# Designing a minibinder against a YkgJ family cysteine cluster protein

The target is a YkgJ family cysteine cluster protein from Desulfovibrionaceae.

Target sequence: MKSSSPPPTCRRCGLCCRKGGPALHLEDLPLAVSGVVPHSALVTLRQGETVRDNVTGRLVTLHREMVRIRAFGASPVCPFFREPGDCLIHDHSPAECRALYCAAPQALMEMYQKDRATRRDLIPLASPQWELVQIHEERCPAGEAIRLCLAARNDPAAAADLAEMVRFDAAFRELCVEKAALTPDELELYFGRPLAEVIMPFERKRAMTNAMSD

Starting binder sequence: MREERRERMARRFRALLRGEVPSEREIKILAVALAFLIEEGIITEEDREAFFEKARRRGYGEEFLEPLRRL

This is the structural model for those sequences.
């Protein structure tokens, strides 16, 4: 924040909160360290994934991993939102929430792509949990899953490899809950979105391309 | 690049074995990691034995450890 006057702040109307939680930035790391935003409230979006850009509304391919405050179940609503317009962490607002002013989003547009946090910022590299993250990345790289999904239209071996990777992803998550005492809500921070979700846009894109080709 | 990543994973796991005594929860996490690192050939059976021996020396009983060995 460096303007001669601060931008307007949240009016507590809830419109943005109902659309989803923000990405975390490096300045937000104290919120995670303090437990104000626990690991169970976070999701990793990995490099190569197709995600909706919360500011532009467009689908983009991520060039760099980012971490967001997640939704739960089918609801897109930020988990810290309370009707009619309260935020449980308002006094400790993430940077994107502080920059957001629904009537004039210029401050958000200027900052939202800068200094985003990744799992390396949130999960200690010396921790046992980082071991699981590395194993998952070795076996379940998001970019490779997407590549295999696109190749599978013309390559049965790619389809078989993809199916095995998706199977392993699901089995690995189950094993971590059952034997490593991870909670189900932590899985998306540690391992990103399930590969079945990661590849879903590319399955539709592949089908659409086939239907439209000569 | 894959070879380099696998070597880093092996070195990292072995460094954890030389560190402080893991908590009960950390032992469960590491046992799951160990099973996959062995399956992938990234670490050895000797490394696996060292892990469980360290846990045994620190007082974790076989009722706790034996299910983890079977992962």

All structures and binding effects described here are computed predictions rather than measurements.

## Helix 2 beside target A180

Q: Round 1 makes the mutation I29M in the binder's helix 2. How does it compare with the starting design?

A: Predicted affinity rises, and this variant becomes the current lead. Methionine touches the same target residues as isoleucine: P128, Q129, L132 and A180. Elsewhere, binder F13 reaches target E131 and binder L16 reaches target S127, while binder R12 loses its hydrogen bond to the target's L125 backbone. The flexible, unbranched side chain may let the binder settle more comfortably.

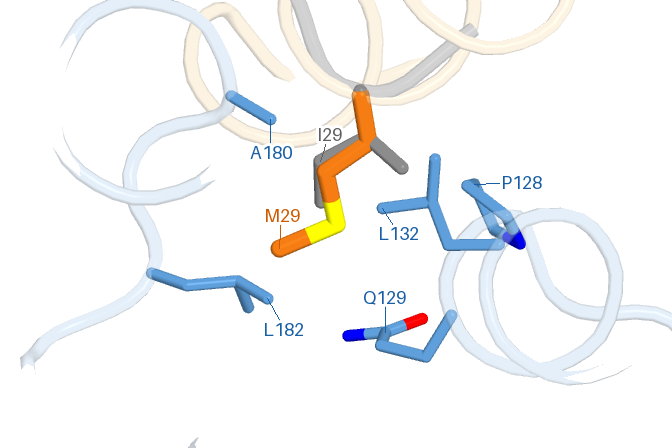
I29M near target P128, Q129, L132 and A180, with the old side chain gray, the new one orange and target residues blue. Here and below, any dashes link polar atoms that lie close in one sampled model; only those that persist from model to model count as bonds in the text.

Q: What does K28R, at the neighboring position, do in round 2?

A: It is predicted to be neutral, so the lead keeps K28. Arginine rests against target A180 as lysine does, and binder L16 picks up target P128. Both side chains are long and positively charged, which probably makes them interchangeable here.

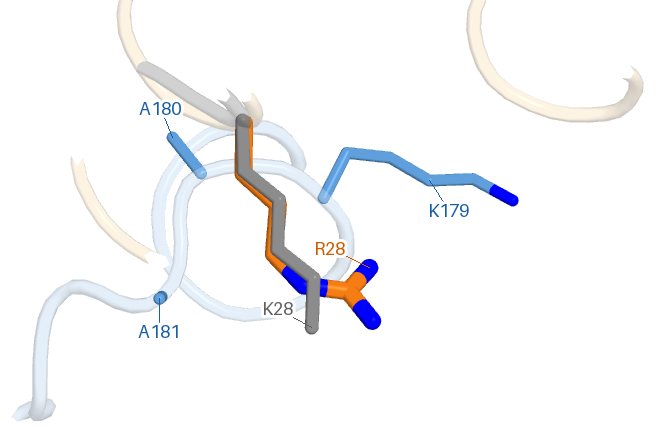
K28R beside target K179, A180 and A181.

## Helix 1 and the target's L125–E131 stretch

Q: Round 3 shortens a helix 1 side chain with R12N. What follows?

A: Predicted affinity is about the same, and the mutation is not kept. Arginine's salt bridge to target E131 and its contact with target W130 disappear, but asparagine lies against E131 and hydrogen-bonds to the target's L125 backbone. Binder R6 also gains a salt bridge to target E138. The new polar interactions may offset the lost one.

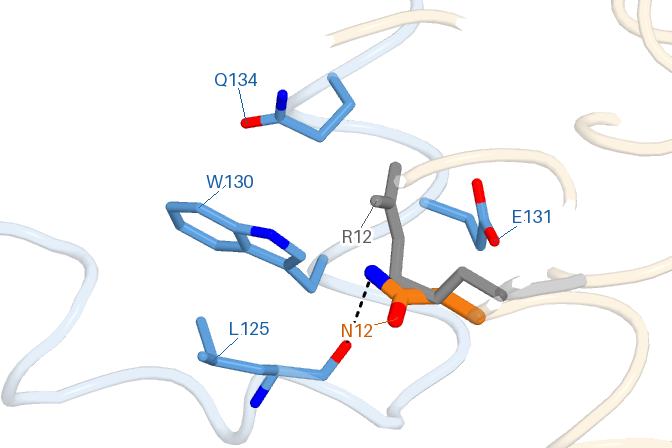
R12N with target L125, W130, E131 and Q134.

Q: How does L16F, further along helix 1, fare in round 4?

A: It underperforms the current lead in silico and is dropped. Leucine touches target A126, S127 and E131, whereas phenylalanine meets only target P128. Binder F13 also loses contact with E131. The rigid ring seems a poorer match for the surface that leucine covers.

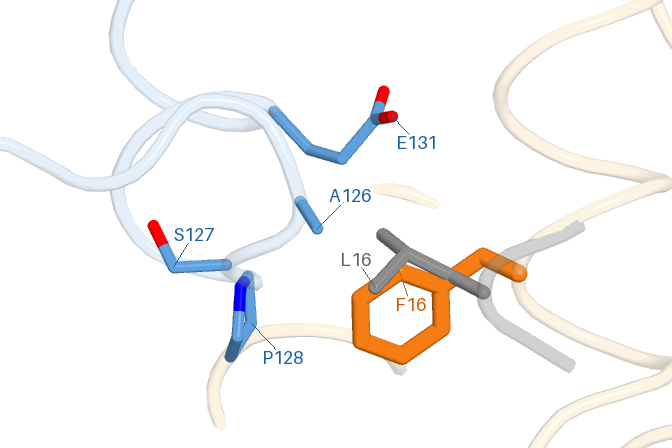
L16F near target A126, S127, P128 and E131.

Q: Round 5 revisits position 12 with R12M. What is the effect?

A: The mutation is predicted to impair binding, so R12 stays. Methionine touches target E131 but cannot form the salt bridge, and the contact with target W130 goes. Binder L16 also leaves target A126 and S127. Unlike asparagine, methionine supplies no replacement hydrogen bond, which suggests that this position benefits from a polar group.

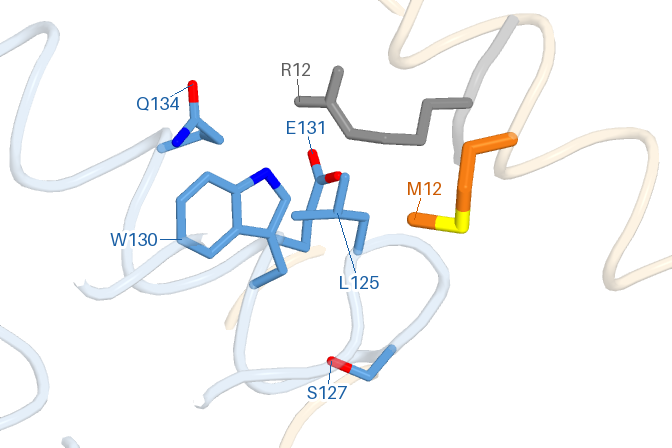
R12M with target L125, W130 and E131.

## Both helices along target P128, I135 and A180

Q: Round 6 changes both helices with F13R/L30F/L37I. How does the combination perform?

A: Predicted affinity falls sharply, and none of the three is retained. In helix 1, R13 has no stable partner where phenylalanine touched target E131. In helix 2, F30 and I37 still meet target P128 and I135, respectively. The binder shifts on the target, and its L16 loses target A126 and S127. Replacing an aromatic ring with a charge may disturb packing, but the three effects cannot be separated.

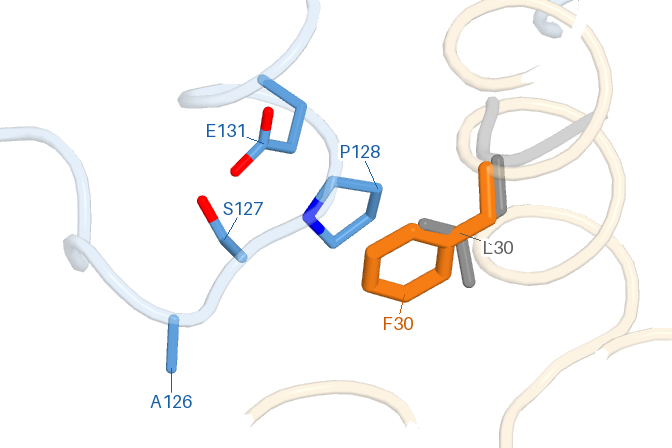
L30F near target A126, S127, P128 and E131.

Q: What happens in round 7, when K28A puts a small side chain on helix 2?

A: It is predicted to be deleterious and is set aside. Alanine still touches target A180, and binder M29 adds target L182, so the contacts do not explain the decline. Since arginine is tolerated, length or positive charge may matter here.

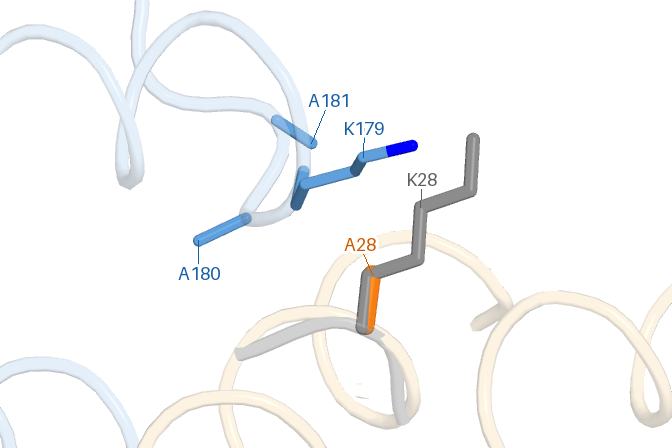
K28A beside target K179, A180 and A181.

Q: Round 8 combines R12L/K28A/M29I. Where does that leave the design?

A: It underperforms by a wide margin in silico, leaving the lead unchanged. Binder L12 lies against target A126, S127 and P128, giving up arginine's salt bridge to target E131. Positions 28 and 29 keep their partners. K28A is already unfavorable alone and M29I reverses the round 1 gain, so several costs probably add up.

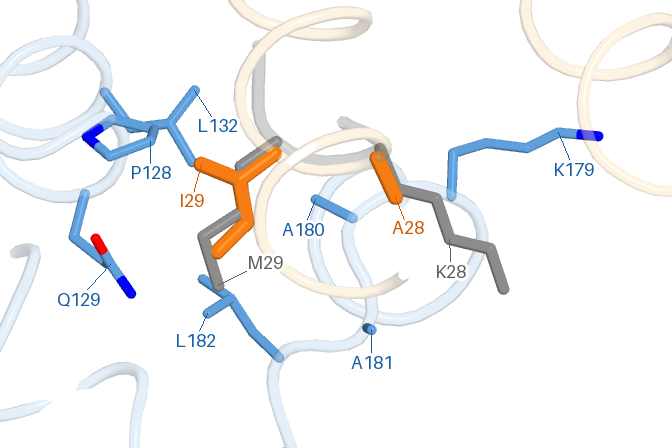
M29I and K28A with target P128, Q129, L132 and A180.

Q: Round 9 introduces E26Q/L37Y/E40L along helix 2. What is the result?

A: The set is predicted to improve binding, and all three mutations enter the current lead. Q26 keeps the contact with target P128. Y37 still touches target I135 and now also reaches target E131, forming a hydrogen bond. L40 trades a salt bridge with target R139 for packing against target E138.

Tyrosine suits a spot where nonpolar surface borders a carboxylate, and removing two glutamates may ease repulsion from the target's acidic residues. None of these mutations is tested alone, so the credit belongs to the set.

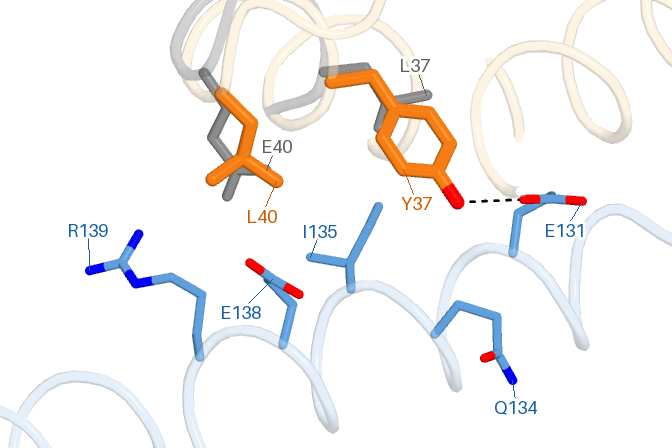
L37Y and E40L with target E131, I135, E138 and R139.

Q: Round 10 applies K28A to this new lead. How does it behave here?

A: Predicted affinity falls again, and lysine remains. Where lysine packs against target A180, alanine now only grazes that residue and target K179. A decline in two backgrounds strengthens the case for a long, positive side chain.

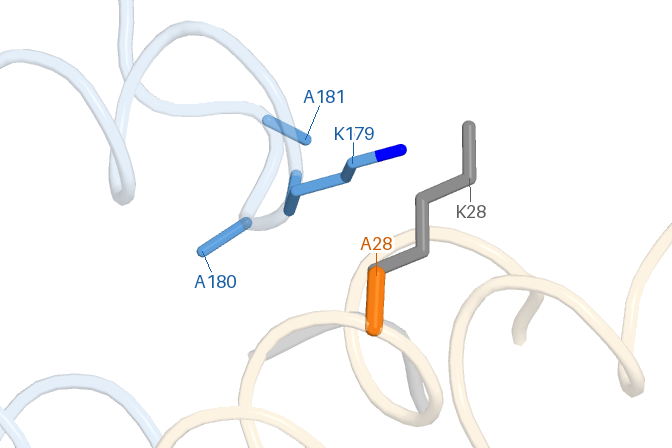
K28A with target K179, A180 and A181.

Q: What comes of P22E/M29I/Y37L in round 11, which alters the binder's connecting loop and helix 2?

A: The combination is predicted to be deleterious and is discarded. Neither proline nor glutamate at position 22 holds a steady target contact, and I29 keeps methionine's partners. L37 retains target I135 but loses the packing and hydrogen bond with target E131, while binder L40 leaves target E138. The two reversions are plausible causes, though an effect on the loop cannot be excluded.

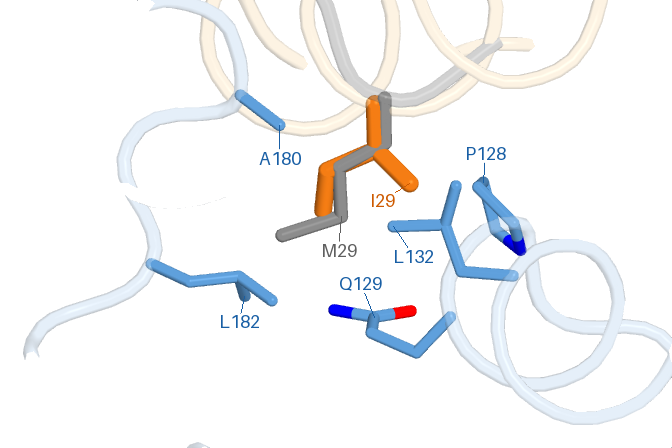
M29I near target P128, Q129, L132 and A180.

## The center of the interface and its flanks

Q: Round 12 makes R12Y/K28E/F36H across the two helices. How does it compare with the lead?

A: It is predicted to impair binding severely and is rejected. The variant cannot be placed on the target with confidence, so its contacts are unknown. In the lead, R12 pairs with target E131, K28 touches target A180, and F36 sits among target I135, F168, F172 and L175. Losing the salt bridge, reversing a charge and putting polar histidine against a hydrophobic patch could each contribute.

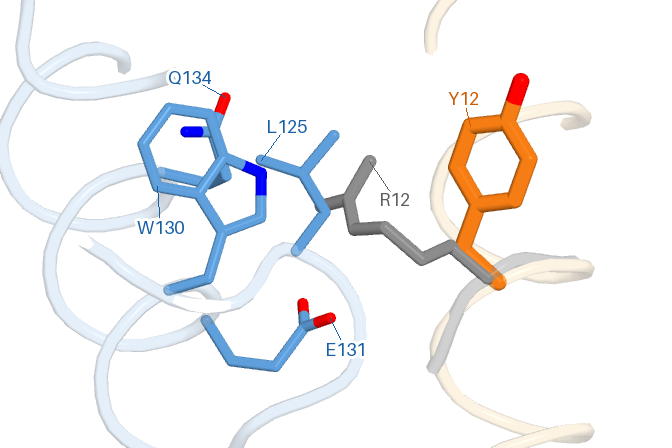
R12Y, laid onto the earlier design's pose, with target L125, W130, E131 and Q134.

Q: In round 13, A33L enlarges a side chain in the middle of helix 2. What does that do?

A: Predicted affinity falls steeply, so alanine stays. It only brushes target E131, L132 and I135, whereas leucine packs against these and target P128. Meanwhile, binder R2, M9 and R12 lose their contacts with target E138, Q134 and W130, respectively. The extra bulk may wedge helix 1 away from the target. A lightly touching residue does not always mark room to fill.

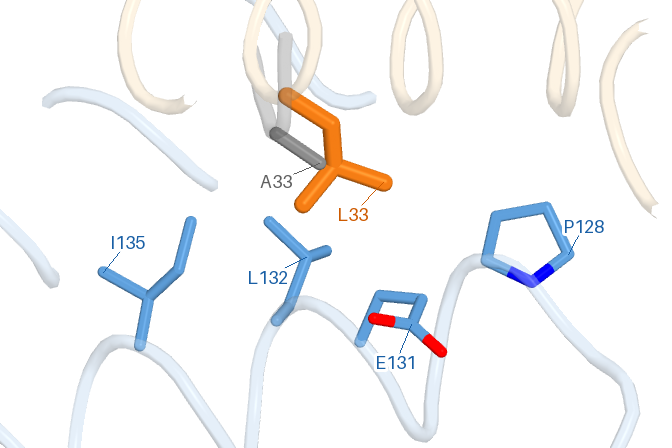
A33L among target P128, E131, L132 and I135.

Q: Round 14 places L71F at the binder's C-terminus. What is the outcome?

A: The swap is predicted to be neutral and is not carried forward. Either side chain rests against target K179, and the ring finds no additional partner. This end of the binder appears to accept either hydrophobic shape.

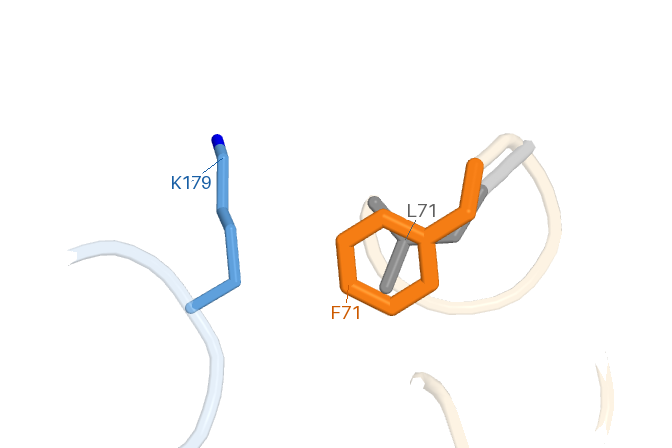
L71F beside target K179.

## The face opposite target P128, E131 and E138

Q: How does M9F, in helix 1, perform in round 15?

A: It outperforms the current lead in silico and takes its place. Methionine touches target Q134, while phenylalanine lies against target E138, which binder M1 now reaches too. Binder R2 and R6 lose their salt bridges to E138, and binder R12 leaves target W130. Packing of the ring along the glutamate's carbon chain may outweigh these losses, though the contacts alone do not settle it.

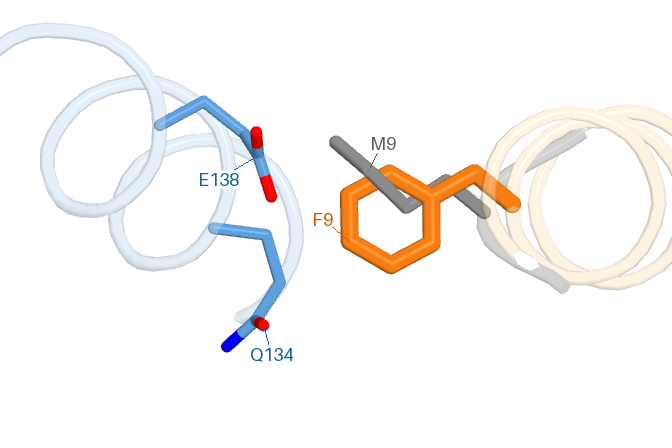
M9F with target Q134 and E138.

Q: Round 16 changes both helices through L16F/M29I/A33R. How does the design respond?

A: The set is predicted to be strongly deleterious, and the lead stands. No reliable bound arrangement emerges, so new contacts cannot be assigned. In the lead, L16 touches target S127 and P128, M29 spans target P128, Q129, L132 and A180, and A33 only skims the surface. Earlier rounds cast doubt on all three changes, and arginine at 33 may crowd the interface as leucine seems to.

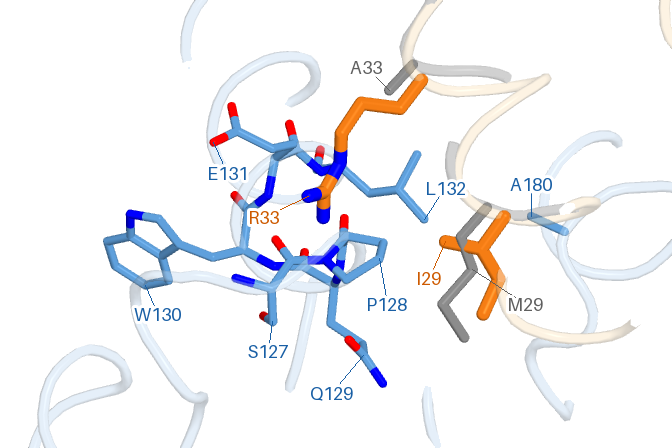
M29I and A33R, laid onto the earlier design's pose, with target P128, E131, L132 and A180.

Q: Round 17 adds a hydroxyl group in helix 1 with F13Y. What is its effect?

A: Predicted affinity falls by a large amount, and F13 is retained. Phenylalanine touches target E131, but tyrosine makes no lasting target contact. Binder L16 loses target S127 and P128, and binder M1 loses target E138, although binder V32 regains target L175. The hydroxyl may be hard to accommodate, unsettling helix 1 more widely.

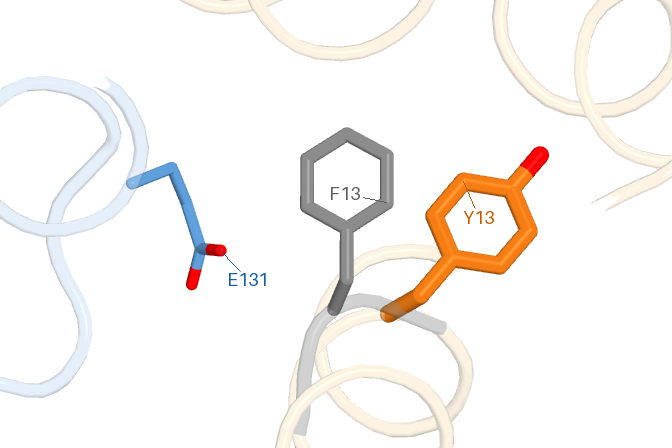
F13Y beside target E131.

## The whole interface

The best design is the round 15 lead, which carries M9F/E26Q/I29M/L37Y/E40L. It far outperforms the starting binder in silico, and its interface is predicted with confidence.

Final binder sequence: MREERRERFARRFRALLRGEVPSERQIKMLAVALAFYIELGIITEEDREAFFEKARRRGYGEEFLEPLRRL

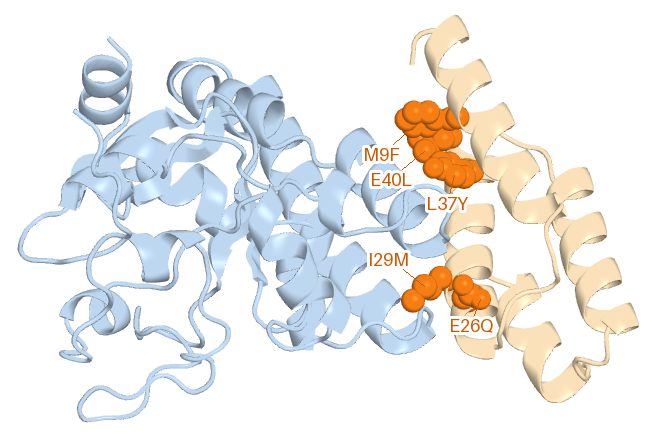
The final complex, with the target pale blue, the binder pale orange and side chains that differ from the start as orange spheres.

The predictions favor a largely hydrophobic face on binder helix 2. Flexible M29 lies across target P128, Q129, L132 and A180, with binder V32 alongside, and F36 covers target I135, F168, F172 and L175. Y37, favored as a set with Q26 and L40, combines packing with a hydrogen bond to target E131. On helix 1, the preferred residues are phenylalanine at 9 against target E138, phenylalanine at 13 against target E131, and leucine at 16 against target S127 and P128.

Around this center, the predictions favor a polar residue at binder position 12, either arginine or asparagine, and lysine or arginine at 28. Binder R5, R25 and E39 form modelled salt bridges with target E138, E186 and R139, respectively, though no round tests their value.

The changes to avoid, as computed, are bulk at position 33, tyrosine at 13, phenylalanine at 16, a nonpolar side chain at 12 and alanine at 28.